# Minibinder substitutions against an Ekhidna 2'-5' RNA ligase

The target was a 2'-5' RNA ligase from Ekhidna, or possibly one domain of it. Its site was formed mostly by strands and loops, with aromatic, aliphatic and histidine side chains among several arginines and lysines.

Target sequence: MMSEALYFIAVLPPPKIQNEITGLKHEISEKYESKHALKSPPHITLHMPFKWKEKRYDELADLMRNLNSDLEPFEVQLKGFDFFEPRVVFVDVVENQMLEEVQKNVVNACRKQLKLDNANYKNRPFHPHVTIGFRDLKKRMFYEAKKEFEKREVSFEFPVNEIALLKHDGKKWNIHKF

Starting binder, a helical design of 76 residues: DAKREMFFALAVLEYQVEFFLAEIHFKNKDKKYLKRAEEFQEELEKIVKMKDFKKALEEIEELMEEVGELMEIIEQ

All structures and binding outcomes here were computed, and none was measured. Each variant was made from the running best and compared with it.

1. V12L enlarged a residue in the binder's first helix that lay against target Leu6. Predicted binding was essentially unchanged, and valine stayed. Leucine also reached target Pro49, but the added contact brought no evident benefit.

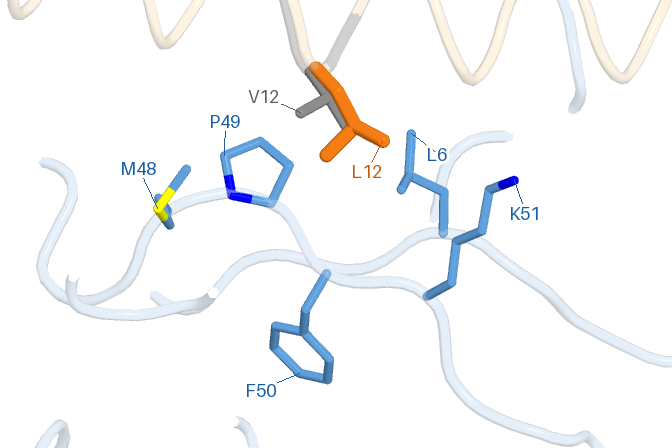
V12L beside target Leu6 and Pro49, with the old side chain gray, the new one orange and target residues blue. The close-ups each come from a single predicted structure, whose polar contacts are dashed; the discussion ignores those that don't recur across predictions.

2. E14D+Y15I+E23I+E45R changed the first two helices. Binder Glu14 had engaged target His36, Phe134 and Arg135, while Tyr15 met target Thr45, Met48 and Pro49. Glu23 had contacted target Pro125 and His127, and Glu45 only grazed target Lys138. The predicted effect was negative, and the set was dropped. Asp14 preserved the polar contacts and Arg45 remained peripheral, but Ile15 lost Thr45, and Ile23 traded a His127 hydrogen bond for contact with target Arg124. Either loss may have mattered, though neither was isolated.

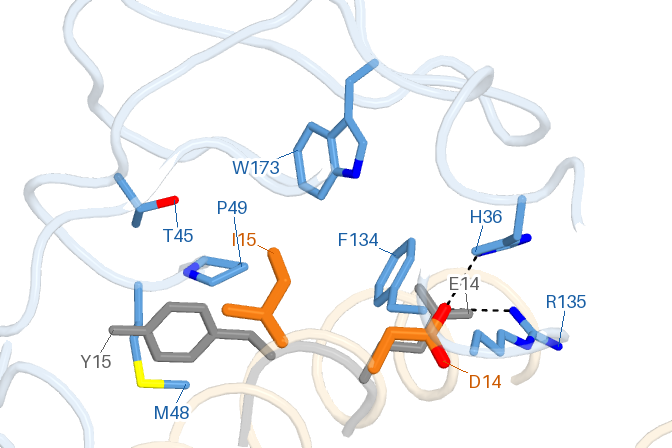
E14D+Y15I near target His36, Thr45, Met48, Pro49 and Arg135.

3. A22Y replaced a first-helix alanine that sat against target Phe84 and His127. The modelled interaction got much weaker, so alanine stayed. The tyrosine could not be placed reliably; the space probably could not accommodate a ring.

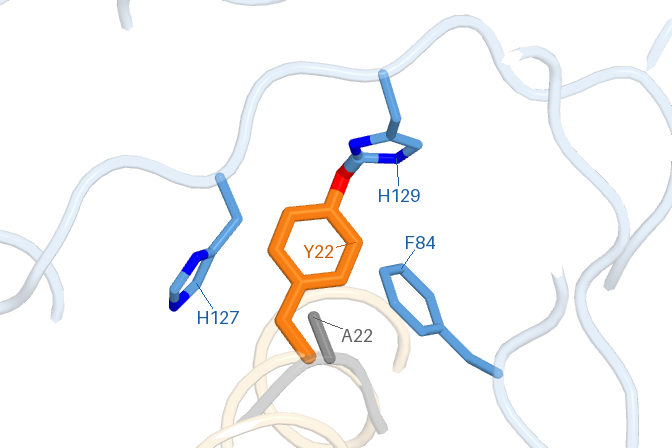
A22Y with target Phe84, His127 and His129.

4. L21F put a ring where the first helix met target Pro86 and Arg87. Predicted binding held level, and leucine was retained. Phenylalanine added target Val88 and Phe134 to those contacts, so wider coverage alone seemed insufficient.

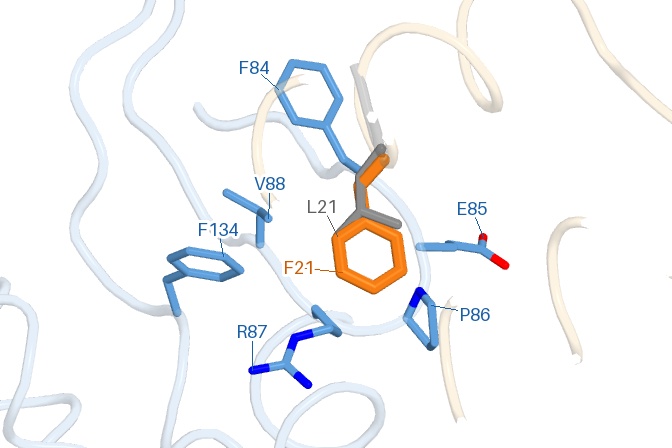
L21F beside target Pro86, Arg87, Val88 and Phe134.

5. E14P removed the binder carboxylate that hydrogen-bonded to target His36 and formed a salt bridge with target Arg135. It was predicted to diminish binding and was discarded. Proline still touched target Phe134 and Arg135 but made neither polar bond. Lacking a backbone NH, it may also have disturbed the helix.

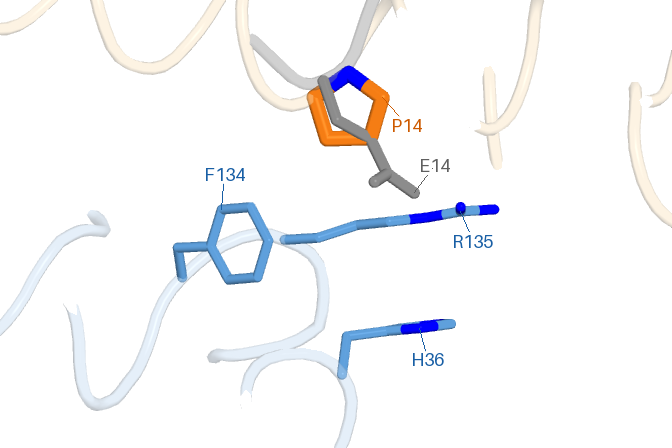
E14P with target His36, Phe134 and Arg135.

6. H25F exchanged the histidine resting on target Phe84, late in the first helix, for a nonpolar ring. The modelled interaction weakened, and histidine stayed. Phenylalanine kept that contact, but binder Tyr15, Phe19 and Glu23 each lost a partner while other contacts formed, suggesting a less favorable seating of the helix.

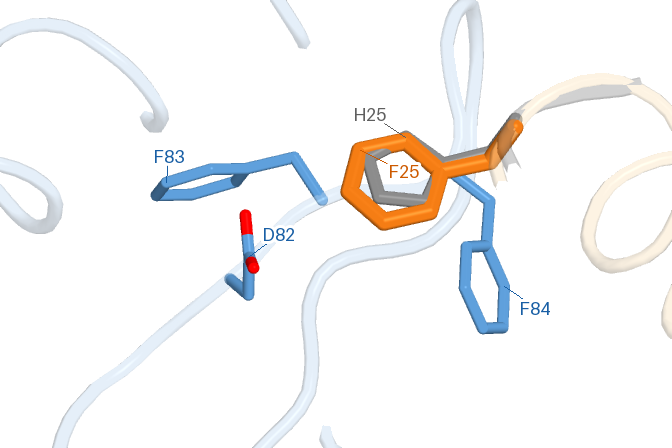
H25F near target Asp82, Phe83 and Phe84.

7. H25Q placed a flexible amide at the same position next to target Phe84. The predicted effect was negative, leaving the running best unchanged. Glutamine still met Phe84, while binder Leu21 lost target Pro86. With H25F, this suggested that exact geometry mattered more here than polarity alone.

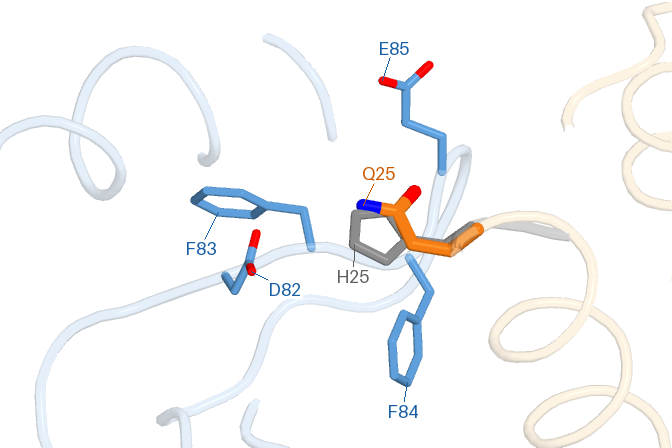
H25Q beside target Phe83, Phe84 and Glu85.

8. A22W introduced the largest side chain where alanine met target Phe84 and His127. Predicted binding fell sharply, and the variant was set aside. Tryptophan touched both residues, but binder Glu14 lost its hydrogen bond to target His36, and binder Glu18 lost target Val88. As with tyrosine, crowding was the likely cause.

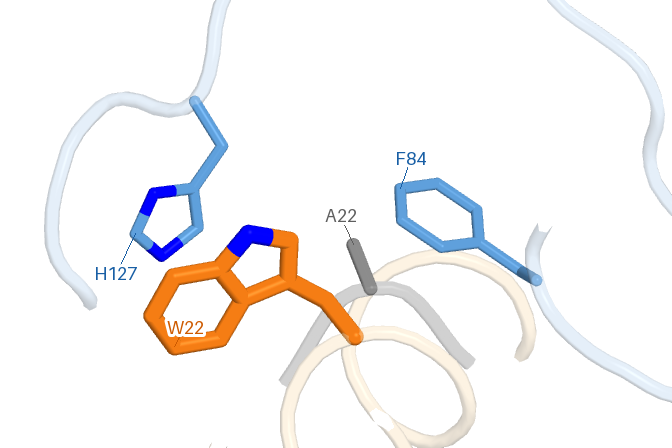
A22W with target Phe84 and His127.

9. F8V shrank a first-helix residue that lay on target Ala5, Leu6 and His168. The predicted effect was strongly negative, so binder Phe8 remained. Valine contacted target Leu6 and Lys51, and the salt bridge from binder Glu5 to Lys51 disappeared. The ring probably anchored this end of the helix.

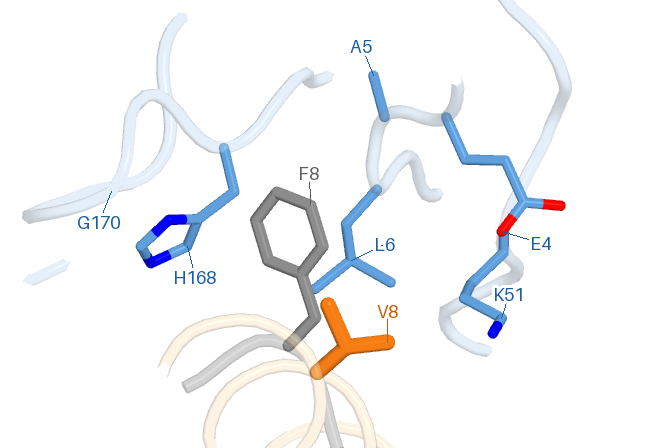
F8V among target Ala5, Leu6, Lys51 and His168.

10. E18G deleted a first-helix side chain that touched target Val88 and hydrogen-bonded to target His129 and Thr131. The modelled interaction got weaker, and glutamate was kept. Glycine merely brushed target Phe84. Both the missing hydrogen bonds and glycine's low helix propensity could have contributed.

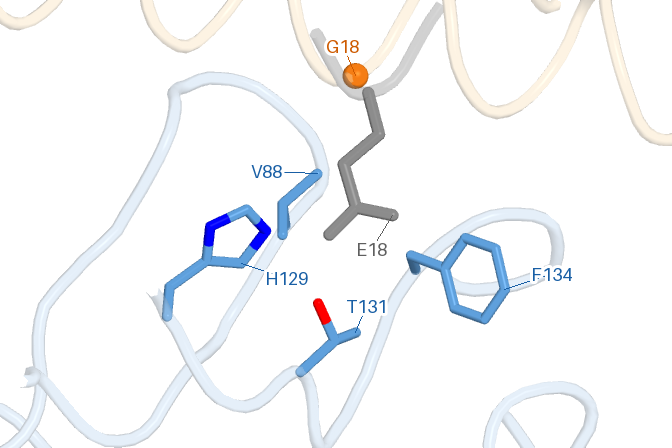
E18G with target Val88, His129 and Thr131.

11. F19Y added a hydroxyl to the first-helix ring lying against target Arg124 and His127. It was predicted to boost binding, and the variant became the running best. Tyrosine kept both contacts, reached target Tyr121 and hydrogen-bonded to the backbone of target Pro125. The gain plausibly came from adding that bond while keeping the ring in place.

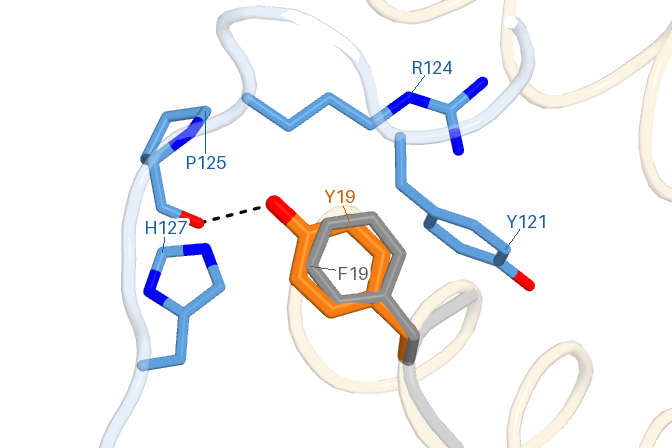
F19Y beside target Tyr121, Arg124, Pro125 and His127.

12. Y15F took the hydroxyl off a binder ring then touching target Thr45, Met48, Pro49 and Tyr121. The modelled interaction got stronger, and the substitution was carried forward. Phenylalanine gave up Tyr121 but gained the target's Phe8 and Trp173. This largely nonpolar pocket probably suited a ring with no hydroxyl to strip of water.

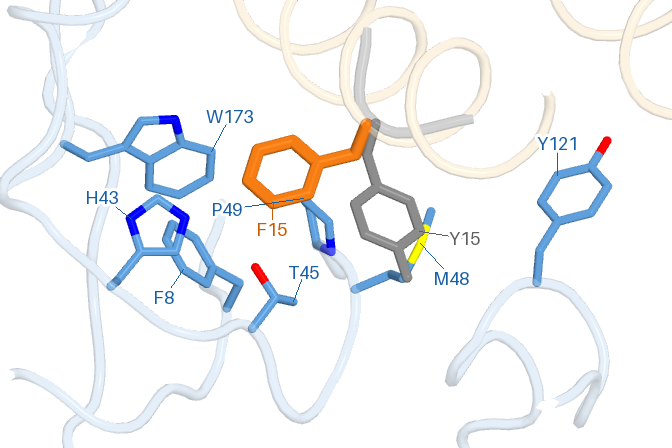
Y15F among target Phe8, Thr45, Met48, Pro49 and Trp173.

13. L44I altered a second-helix residue that scarcely reached target Arg87. The predicted effect was neutral, and leucine stayed. Isoleucine only skimmed target Arg135, consistent with a position at the margin of the interface.

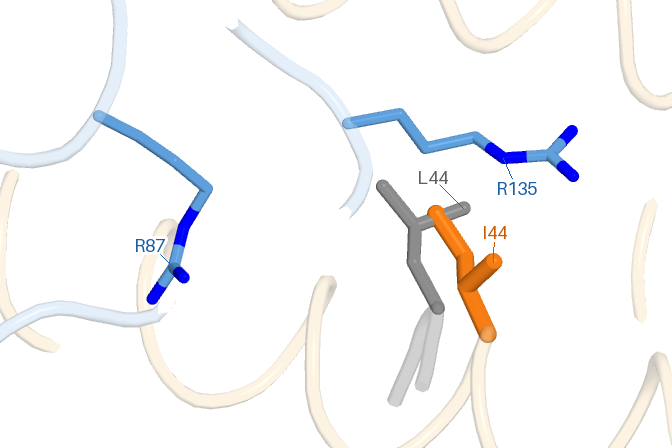
L44I near target Arg87 and Arg135.

14. E14D+H25N+E38D+Q41Y spanned the first two helices. Binder Glu14 had bonded to target His36 and Arg135, and His25 had met target Phe83 and Phe84. Glu38 had contacted target Pro86 and Lys139, and Gln41 target Arg87 and Leu137. The predicted effect was positive, and all four entered the running best. Asp14 kept its polar bonds, Asn25 hydrogen-bonded to the backbone of target Glu85, and Asp38 formed a salt bridge with Arg87. Tyr41 spread across target Arg87, Val88, Phe134 and Arg135. New salt bridges also joined binder Lys29 to Glu85 and binder Glu42 to Arg87. Better packing and charge pairing around these target residues may have been responsible, but no single substitution could be credited.

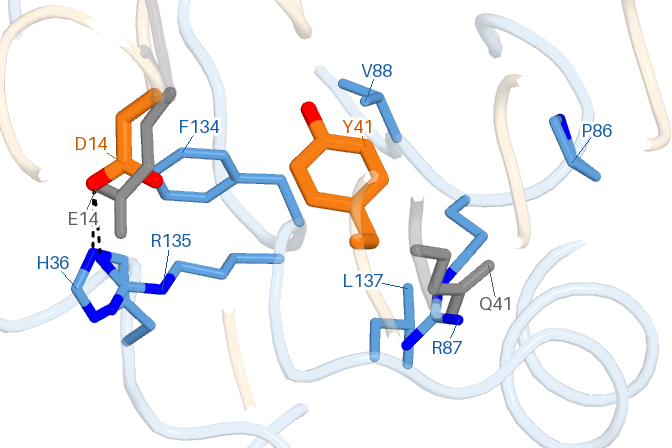
Q41Y+E14D with target His36, Arg87, Val88, Phe134 and Arg135.

15. L21V shortened a binder side chain now resting on target Phe84 and Pro86. Modelled binding stayed about the same, and the substitution was not adopted. Valine held both contacts; with L21F, this suggested tolerance for nonpolar residues of different sizes.

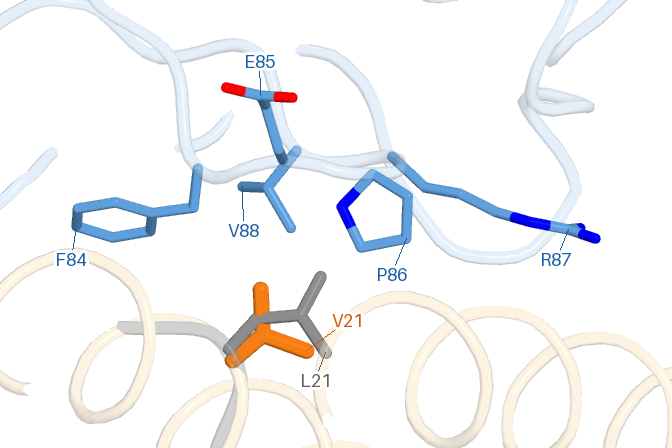
L21V beside target Phe84 and Pro86.

16. E75M replaced a third-helix glutamate that formed a salt bridge with target Arg124. There was no appreciable change in predicted binding, so glutamate remained. Methionine still lay against Arg124. Either the salt bridge contributed little, or packing here and elsewhere made up for it.

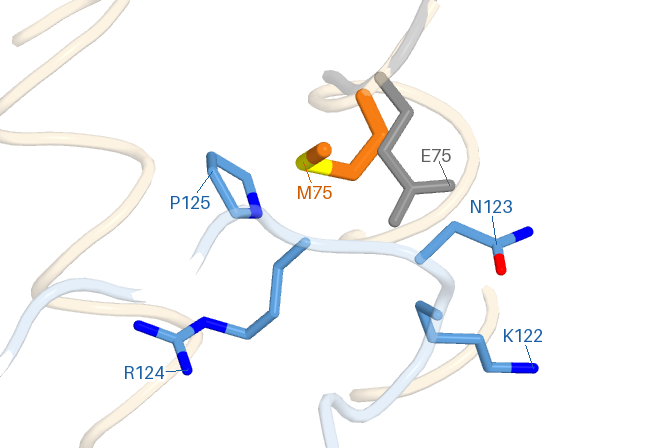
E75M near target Lys122 and Arg124.

17. F15I+Y19L+E23K+N25S changed the first helix. Binder Phe15 had filled the pocket by target Met48 and Trp173, while Tyr19, Glu23 and Asn25 had hydrogen-bonded to target Pro125, His127 and Glu85, respectively. The set was predicted to diminish binding greatly and was dropped. The binder took a different pose, in which none of the new residues held a consistent target contact. Losing both rings and those bonds together probably unseated it, though their shares could not be separated.

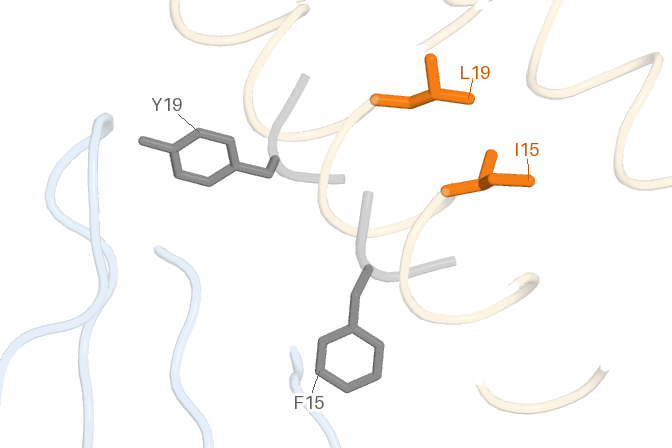
F15I+Y19L, with the earlier binder superimposed on the variant.

The best design overall carried E14D+Y15F+F19Y+H25N+E38D+Q41Y. Its interface was confidently modelled, and its predicted binding was far stronger than the starting binder's.

Final sequence: DAKREMFFALAVLDFQVEYFLAEINFKNKDKKYLKRADEFYEELEKIVKMKDFKKALEEIEELMEEVGELMEIIEQ

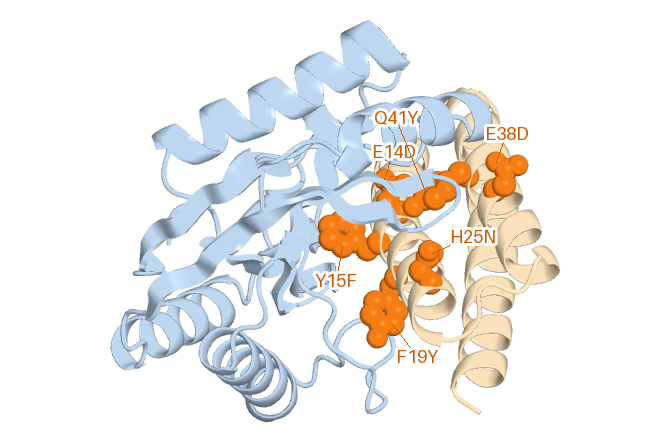
The final complex, with the target pale blue, the binder pale orange and side chains that differ from the start as orange spheres.

The predictions favored an interface carried by the binder's first helix. They preferred phenylalanine at position 8 against target Leu6 and His168, phenylalanine at 15 by target Met48 and Trp173, and tyrosine at 19 to reach the backbone of target Pro125. Acidic side chains suited position 14, facing target His36 and Arg135, and position 18, facing target His129 and Thr131. Position 22 favored a small residue, alanine. Binder Asp14, Asn25, Asp38 and Tyr41 were favored as a group, the last two engaging target Arg87 from the second helix. The substitutions tried at 12, 21, 44 and 75 made little difference. The predictions argued against bulk at 22, valine at 8, proline at 14, glycine at 18, phenylalanine or glutamine at 25, and combinations that removed both the ring at 15 and the acid at 23.